# Nanobody variants against a charged β-sheet surface of a DUF1795 protein

The site on this DUF1795 domain-containing protein from Calditrichota is mostly β-strand, and it is rich in arginine, glutamate, glutamine and tyrosine. Water already solvates such a surface well, so a binder has to replace the hydrogen bonds it displaces while fitting among charges of both signs. All structures and outcomes here are computed, and none has been tested by experiment.

Target sequence: MDYGNALLRRLREEQDKGIYADPRQKLYYVSHQEGEFQFQVRFQEVEKVGIVLDYISIAKEPPIQDVEEINRRLDEQADAVQKRITFLLEDFKLIEMDSQNKRAQLRSYPPYKEEDSRYYYEIVLDEGTRVHFQRYQYSSKQRRYEKVTSQMTVESFTRLINELTDILK

Starting nanobody (VHH) sequence: EVQLVESGGGVVQPGGSLRLSCAASGFTISDYIMYWYRQAAGIERELIASINVFGFADYVDSVKGRFTISRDNSENTMYLQMNSLRAEDTGLYYCAAQDNTPIFADLYWGQGTLVTVSS

Predicted complex (target, then binder):
């Protein structure tokens, strides 16, 4: 299954309606089920060759209850993200494995630096069946994090979706 | 209406401990990036710790290993456990909440609670 292209088609259909789900943030929201996966994508714009993303969530049905299996999957998934998600601006590094809360945090390393800011992607693996993807900026001037959009080619987007779904299998 | 109320400040000797609380109303704290800032006299307010919507924390180097940020979603309250306190930790401590959106993120502040570390 080419989940990335199916999801991209759905994003374009939503944008073609011309009505923001969140007009203040200028965001389109898409919820899409394909096979055993539930996708949630928030985005500002999709063009012929590029996309401006806010957030991606992918969940595999059904949830896993066995804690040992969850932790094993989190270990394998964190390793897979670091080895396979290598086509964005920055590579990922595992920052924290929280086995008690069944989550793993990965961030791009080194962060992309521009003037007084550092930018990084963040992937959170959750309960062995879910992944969240977003981007942050840390501003040394404002001394806080700002959630920012991710700009990428539609090829990188479809590849990201396909890799993340394969990692969750 | 968004409100943040800090408590738990006080006078403590060097090496001592304090636990600060930040009670939130008007929003769900797990939907926001939550922060602790401090301000010493004559100095700009500085970020010391944050906790994101997934519960992962970040700290500045000067407090790492000594301070722990946490939250209790059932009480809609964030905490800062401060151990091994030093005179340089003296200041007014603020909690802050940031909308987790990429555009027009709002930042909300509490009123602050005073921590004095002195012998």

Numbering is sequential along each chain and follows no antibody scheme. In the starting model, the binder's CDR2 lies across target R103, Q105 and V124. Its CDR1 and framework meet the target strand running from R143 to Y145, and its CDR3 reaches target R24 and Q25. Each candidate is made from the baseline, meaning the best design so far, and is compared with it. Substitutions always refer to the binder.

## Around target Y145 and its strand

Candidate 1 combines Y35F with D58T and ranks far lower than the start. In the baseline, binder Y35 hydrogen-bonds to the backbone of target Y145 and rests against R144, while binder D58 forms a salt bridge with target R107 and touches Y145. Phenylalanine lacks the hydroxyl and threonine lacks the charge. Either loss could matter, but the variant cannot be placed reliably on the target. The start remains the baseline.

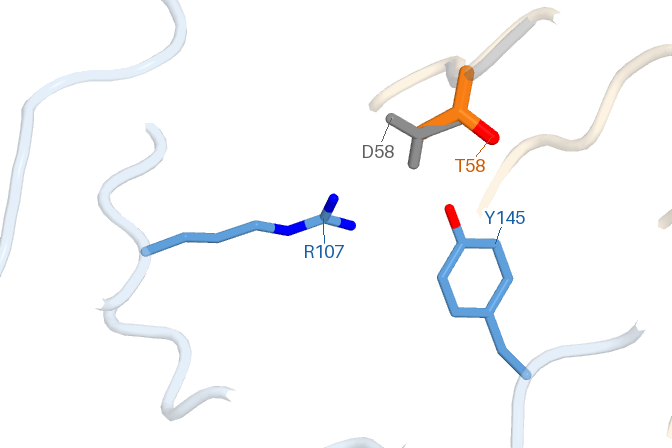
D58T laid onto the baseline pose near target R107 and Y145, with the old side chain gray, the new one orange and target residues blue. Dashes in these pictures mark polar contacts in a single prediction; the discussion ignores those that don't recur across predictions.

Candidate 2 carries F104R, and predicted affinity increases. The phenylalanine only grazes target R24 and Q25. The arginine lies against target E146, forms a salt bridge with it and hydrogen-bonds to Q137, while its backbone pairs with that of target K147. A long cationic side chain appears to suit this acidic, polar spot.

Other contacts shift too. Binder T101 gains a backbone hydrogen bond to target K147, binder I103 moves its packing from target Q25 to L27, and binder F56 reaches target D98, although binder L47 leaves target Y138. F104R is carried forward.

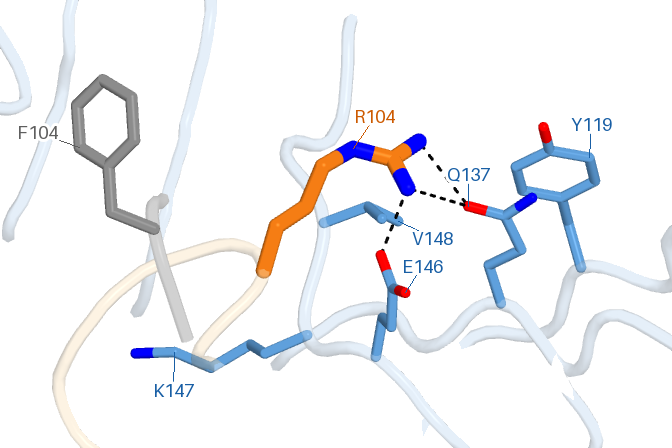
F104R, with the old binder laid onto the new pose, among target Y119, Q137, E146, K147 and V148.

Candidate 3, with S50R and Q98V, is predicted to bind much more weakly. Binder S50 sits at the edge of target Y145, and binder Q98 hydrogen-bonds to that residue's backbone. A valine side chain cannot make this bond, and arginine may crowd the space that serine occupies. With no dependable model of the complex, the two effects cannot be separated. Neither substitution is kept.

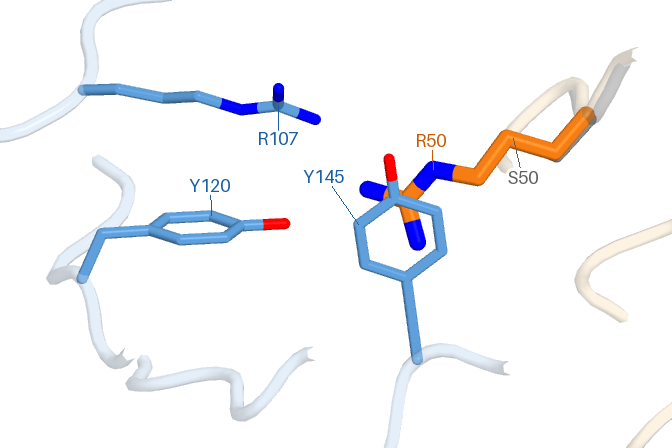
S50R laid onto the baseline pose, with target R107, Y120 and Y145.

## The sheet face and the CDR3 loop

Candidate 4 pairs F56H with N100Y and ranks far worse. Binder F56 normally covers a broad patch made of target E96, D98, R103, A104, Q105 and V124. Binder N100 hydrogen-bonds to target Y136 and, through its backbone, to K147. The smaller, more polar histidine may cover the patch poorly, and tyrosine may be too bulky to replace asparagine. Both explanations are tentative because the variant's position is uncertain, and the baseline stands.

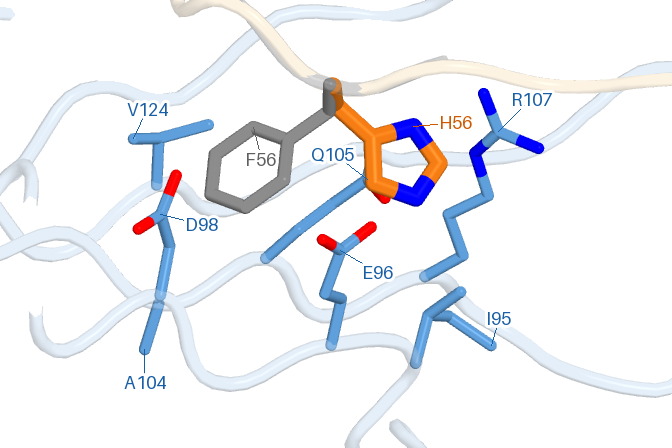
F56H laid onto the baseline pose near target E96, D98, A104, Q105 and V124.

With P102T and I103S in candidate 5, predicted affinity decreases. Threonine settles against target Q25, which the proline only brushes. Serine keeps the backbone hydrogen bond to Q25 and adds a bond to the backbone of target K147, but it gives up isoleucine's packing against target L27, D54 and T149. Binder T101 also loses its bond to K147. The new polar contact probably does not repay these losses, and the pair is dropped.

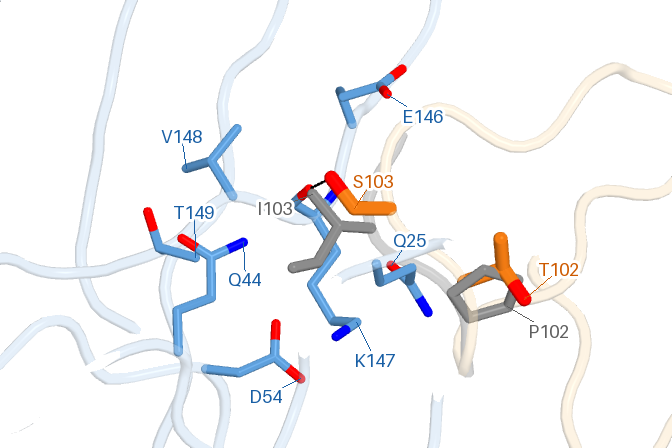
P102T and I103S beside target Q25, D54, K147 and T149.

Candidate 6 introduces I103R and R104F and is expected to be a weaker binder. The new arginine at binder position 103 forms a salt bridge with target D54 and lies along Q25 and K147. The restored phenylalanine still contacts target E146, but the salt bridge there and the bonds to Q137 and K147 are gone, as is the bond from binder N100 to target Y136. Undoing F104R is the likely cost, which leaves the effect of I103R alone unknown. The baseline is unchanged.

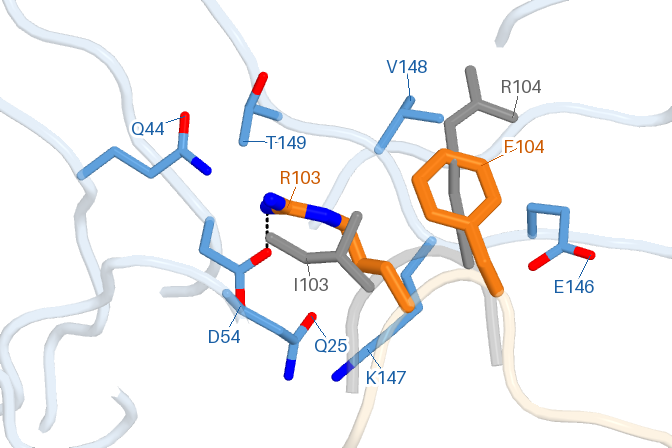
I103R and R104F with target Q25, D54, E146 and K147.

## CDR2 near target V124, H132 and Y145

Candidate 7 makes F54Q and D58A, and it ranks much lower. In the baseline, the ring of binder F54 rests on target V124 and H132, and its backbone hydrogen-bonds to target R103. Glutamine offers less nonpolar surface, while alanine removes the charge that pairs with target R107. No trustworthy pose emerges to show which matters more, and both are set aside.

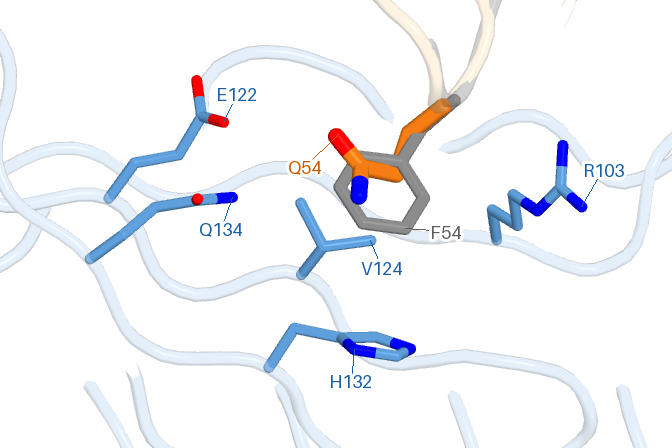
F54Q laid onto the baseline pose, with target R103, V124, H132 and Q134.

For candidate 8, F54L plus L107Y, predicted affinity decreases sharply. Leucine keeps binder position 54 hydrophobic but presents no flat ring to target V124 and H132. Tyrosine adds bulk where binder L107 leans on target R144. The result is compatible with a need for an aromatic residue at 54, though the second substitution and an unresolved binding mode leave this unproven. Neither is retained.

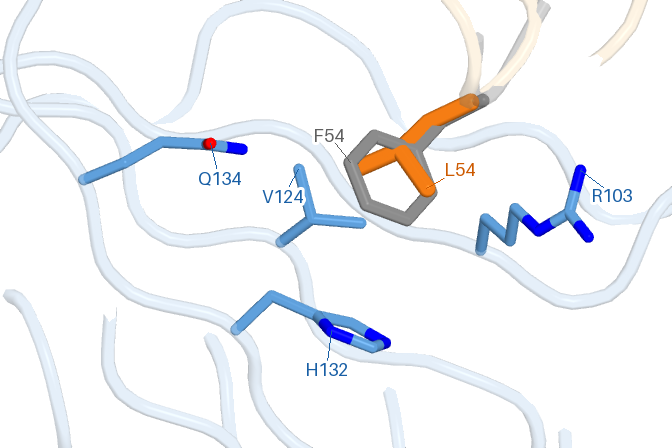
F54L laid onto the baseline pose beside target R103, V124, H132 and Q134.

Candidate 9 carries S50E alone and is predicted to bind far more weakly. The serine makes only marginal contact with target Y145, so lost contacts do not explain the drop, and the variant has no reliable pose. Glutamate here and arginine in candidate 3 are both long and charged, which suggests that the position has little room or tolerates a buried charge poorly. Serine stays.

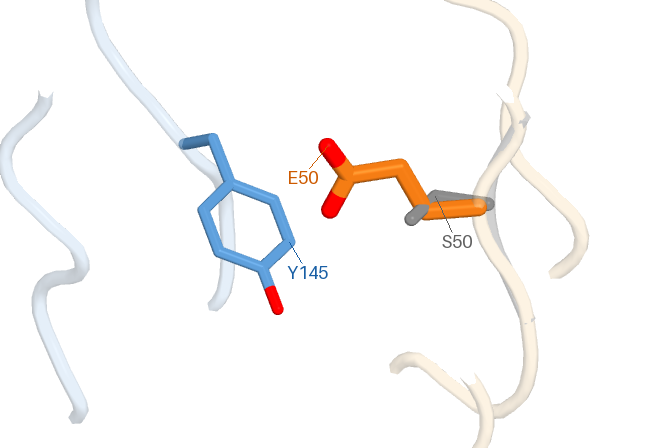
S50E laid onto the baseline pose next to target Y145.

## CDR3 near target L27 and D54

Candidate 10, I103E, ranks far worse than the baseline. The isoleucine fits against target L27, D54 and T149. The variant's placement is uncertain, but a glutamate in the same spot would bring a carboxylate close to both an aspartate and a leucine. Charge repulsion and lost hydrophobic packing are plausible causes, and isoleucine is kept.

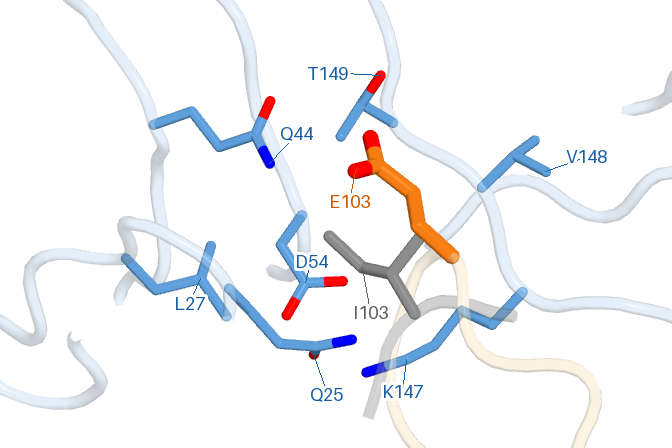
I103E laid onto the baseline pose among target Q25, L27, D54 and T149.

## CDR1 and the CDR2 aromatics

Candidate 11 combines I29F with F54Y and is predicted to bind more tightly. Tyrosine preserves the ring contacts with target V124 and H132 and the backbone bond to target R103, and it adds a hydrogen bond to target Q134. Binder position 29 has no steady target contact before or after. Elsewhere, binder L47 gains contact with target Y145 and binder Y35 loses contact with target R144. The added hydroxyl is the most visible explanation, but I29F could contribute by shaping CDR1. Both substitutions enter the baseline.

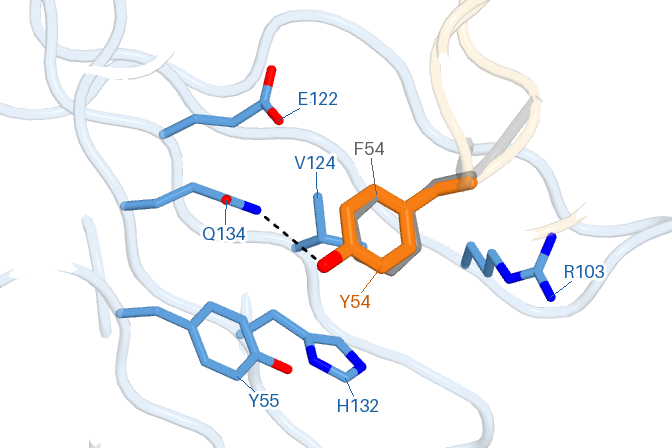
F54Y with target R103, V124, H132 and Q134.

Candidate 12 has Y35T and F56G and is expected to be a much weaker binder. In this baseline, binder Y35 only skims target Y145, whereas binder F56 spreads over target E96, D98 and R103 through Q105. Glycine removes that side chain entirely and loosens the backbone, making it the likelier cause. However, the variant yields no convincing complex and Y35T may share the cost. Both are discarded.

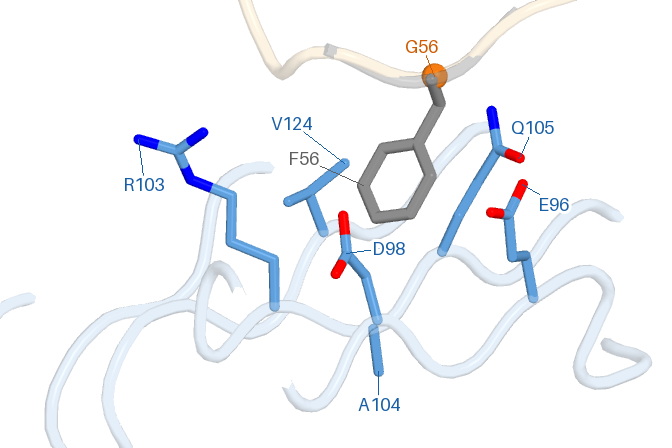
F56G laid onto the baseline pose over target E96, D98, R103, A104, Q105 and V124.

## CDR3 near target R24 and Y55

Candidate 13 introduces T101W and P102E and ranks higher. Tryptophan keeps the backbone hydrogen bond to target K147 and brings its large ring against target Y55. Glutamate replaces a proline that hardly engages the target and forms a salt bridge with target R24.

There are losses as well: the salt bridge from binder E44 to target R143, the backbone bond from binder N100 to target K147, and the contact of binder I103 with target T149. The new aromatic contact and charge pair apparently outweigh them, though neither substitution can be credited alone. Both are carried forward.

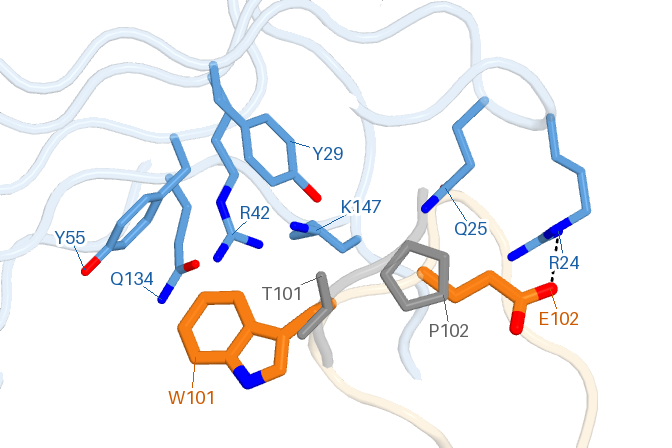
T101W and P102E near target R24, Q25, Y55 and K147.

## The sheet face and the target R144 region

Candidate 14, with Y35F and F56I, ranks far lower. Without its hydroxyl, binder residue 35 loses the hydrogen bond to the backbone of target Y145. Isoleucine still touches target E96, R103, Q105 and V124, but no longer reaches D98 or A104. Binder D106 also loses its salt bridge with target R144. New contacts from binder Y54 to target R103 and H132 do not appear to compensate. Simply staying hydrophobic seems insufficient at one or both positions, and the baseline holds.

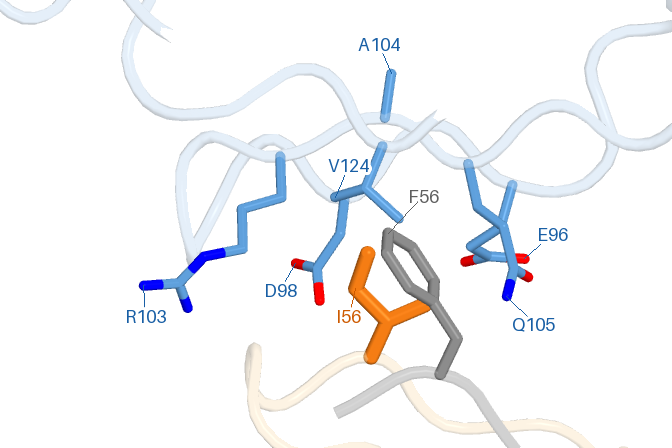
F56I against target E96, D98, R103, A104, Q105 and V124.

Candidate 15 carries A105E, and predicted affinity decreases. Alanine and glutamate both make only glancing contact with target R144 and E146, so the added charge finds no salt bridge. Meanwhile, binder R104 loses its packing against target V148. The carboxylate may be unfavorable near E146 or may nudge the loop, but the contacts do not settle this. Alanine is retained.

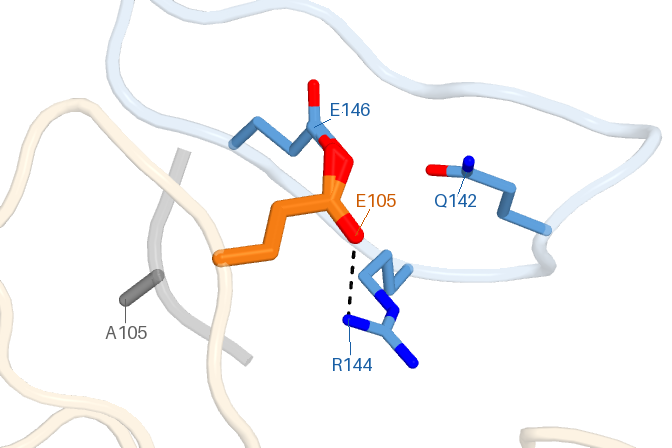
A105E beside target Q142, R144 and E146.

## The whole interface

The best design is candidate 13, which carries I29F, F54Y, T101W, P102E and F104R. It ranks far higher than the start, and its interface is predicted with confidence.

Final sequence: EVQLVESGGGVVQPGGSLRLSCAASGFTFSDYIMYWYRQAAGIERELIASINVYGFADYVDSVKGRFTISRDNSENTMYLQMNSLRAEDTGLYYCAAQDNWEIRADLYWGQGTLVTVSS

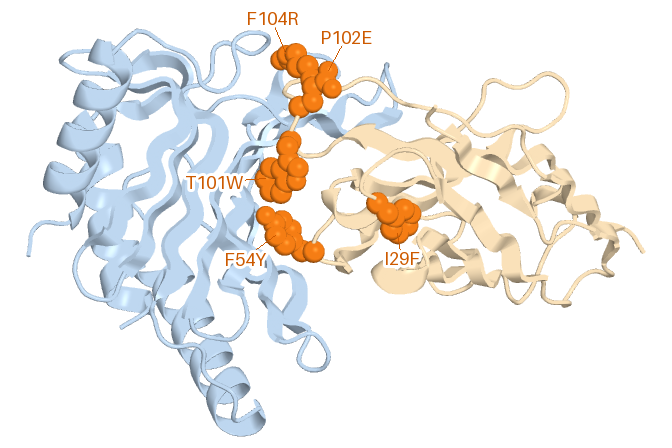
The final complex, with the target pale blue, the binder pale orange and the side chains that differ from the start shown as orange spheres.

On the sheet face, the predictions favor aromatic residues in CDR2: tyrosine at binder position 54, covering target V124 and H132 and bonding to Q134, and phenylalanine at 56 over the patch around target Q105. Beside them, binder D58 pairs with target R107. Along the target strand from R143 to Y145, the favored designs keep side chains that hydrogen-bond to exposed backbone, namely binder Y35, Y37 and Q98.

In CDR3, the clearest predicted preference is for arginine at binder position 104, facing target E146 and Q137. The models also favor a hydrophobic residue at 103 and, as a pair, tryptophan at 101 against target Y55 with glutamate at 102 near target R24. Binder N100 bonds to target Y136, while binder D106 and L107 engage target R144.

The predictions argue against glutamate at binder positions 50, 103 and 105, and suggest keeping 50 small. They also disfavor removing the rings at 54 and 56, the hydroxyl at 35 or the charge at 58, although that evidence comes only from paired substitutions. Overall, they favor added charge where it meets an opposite charge and leaves the existing packing and backbone hydrogen bonds largely intact.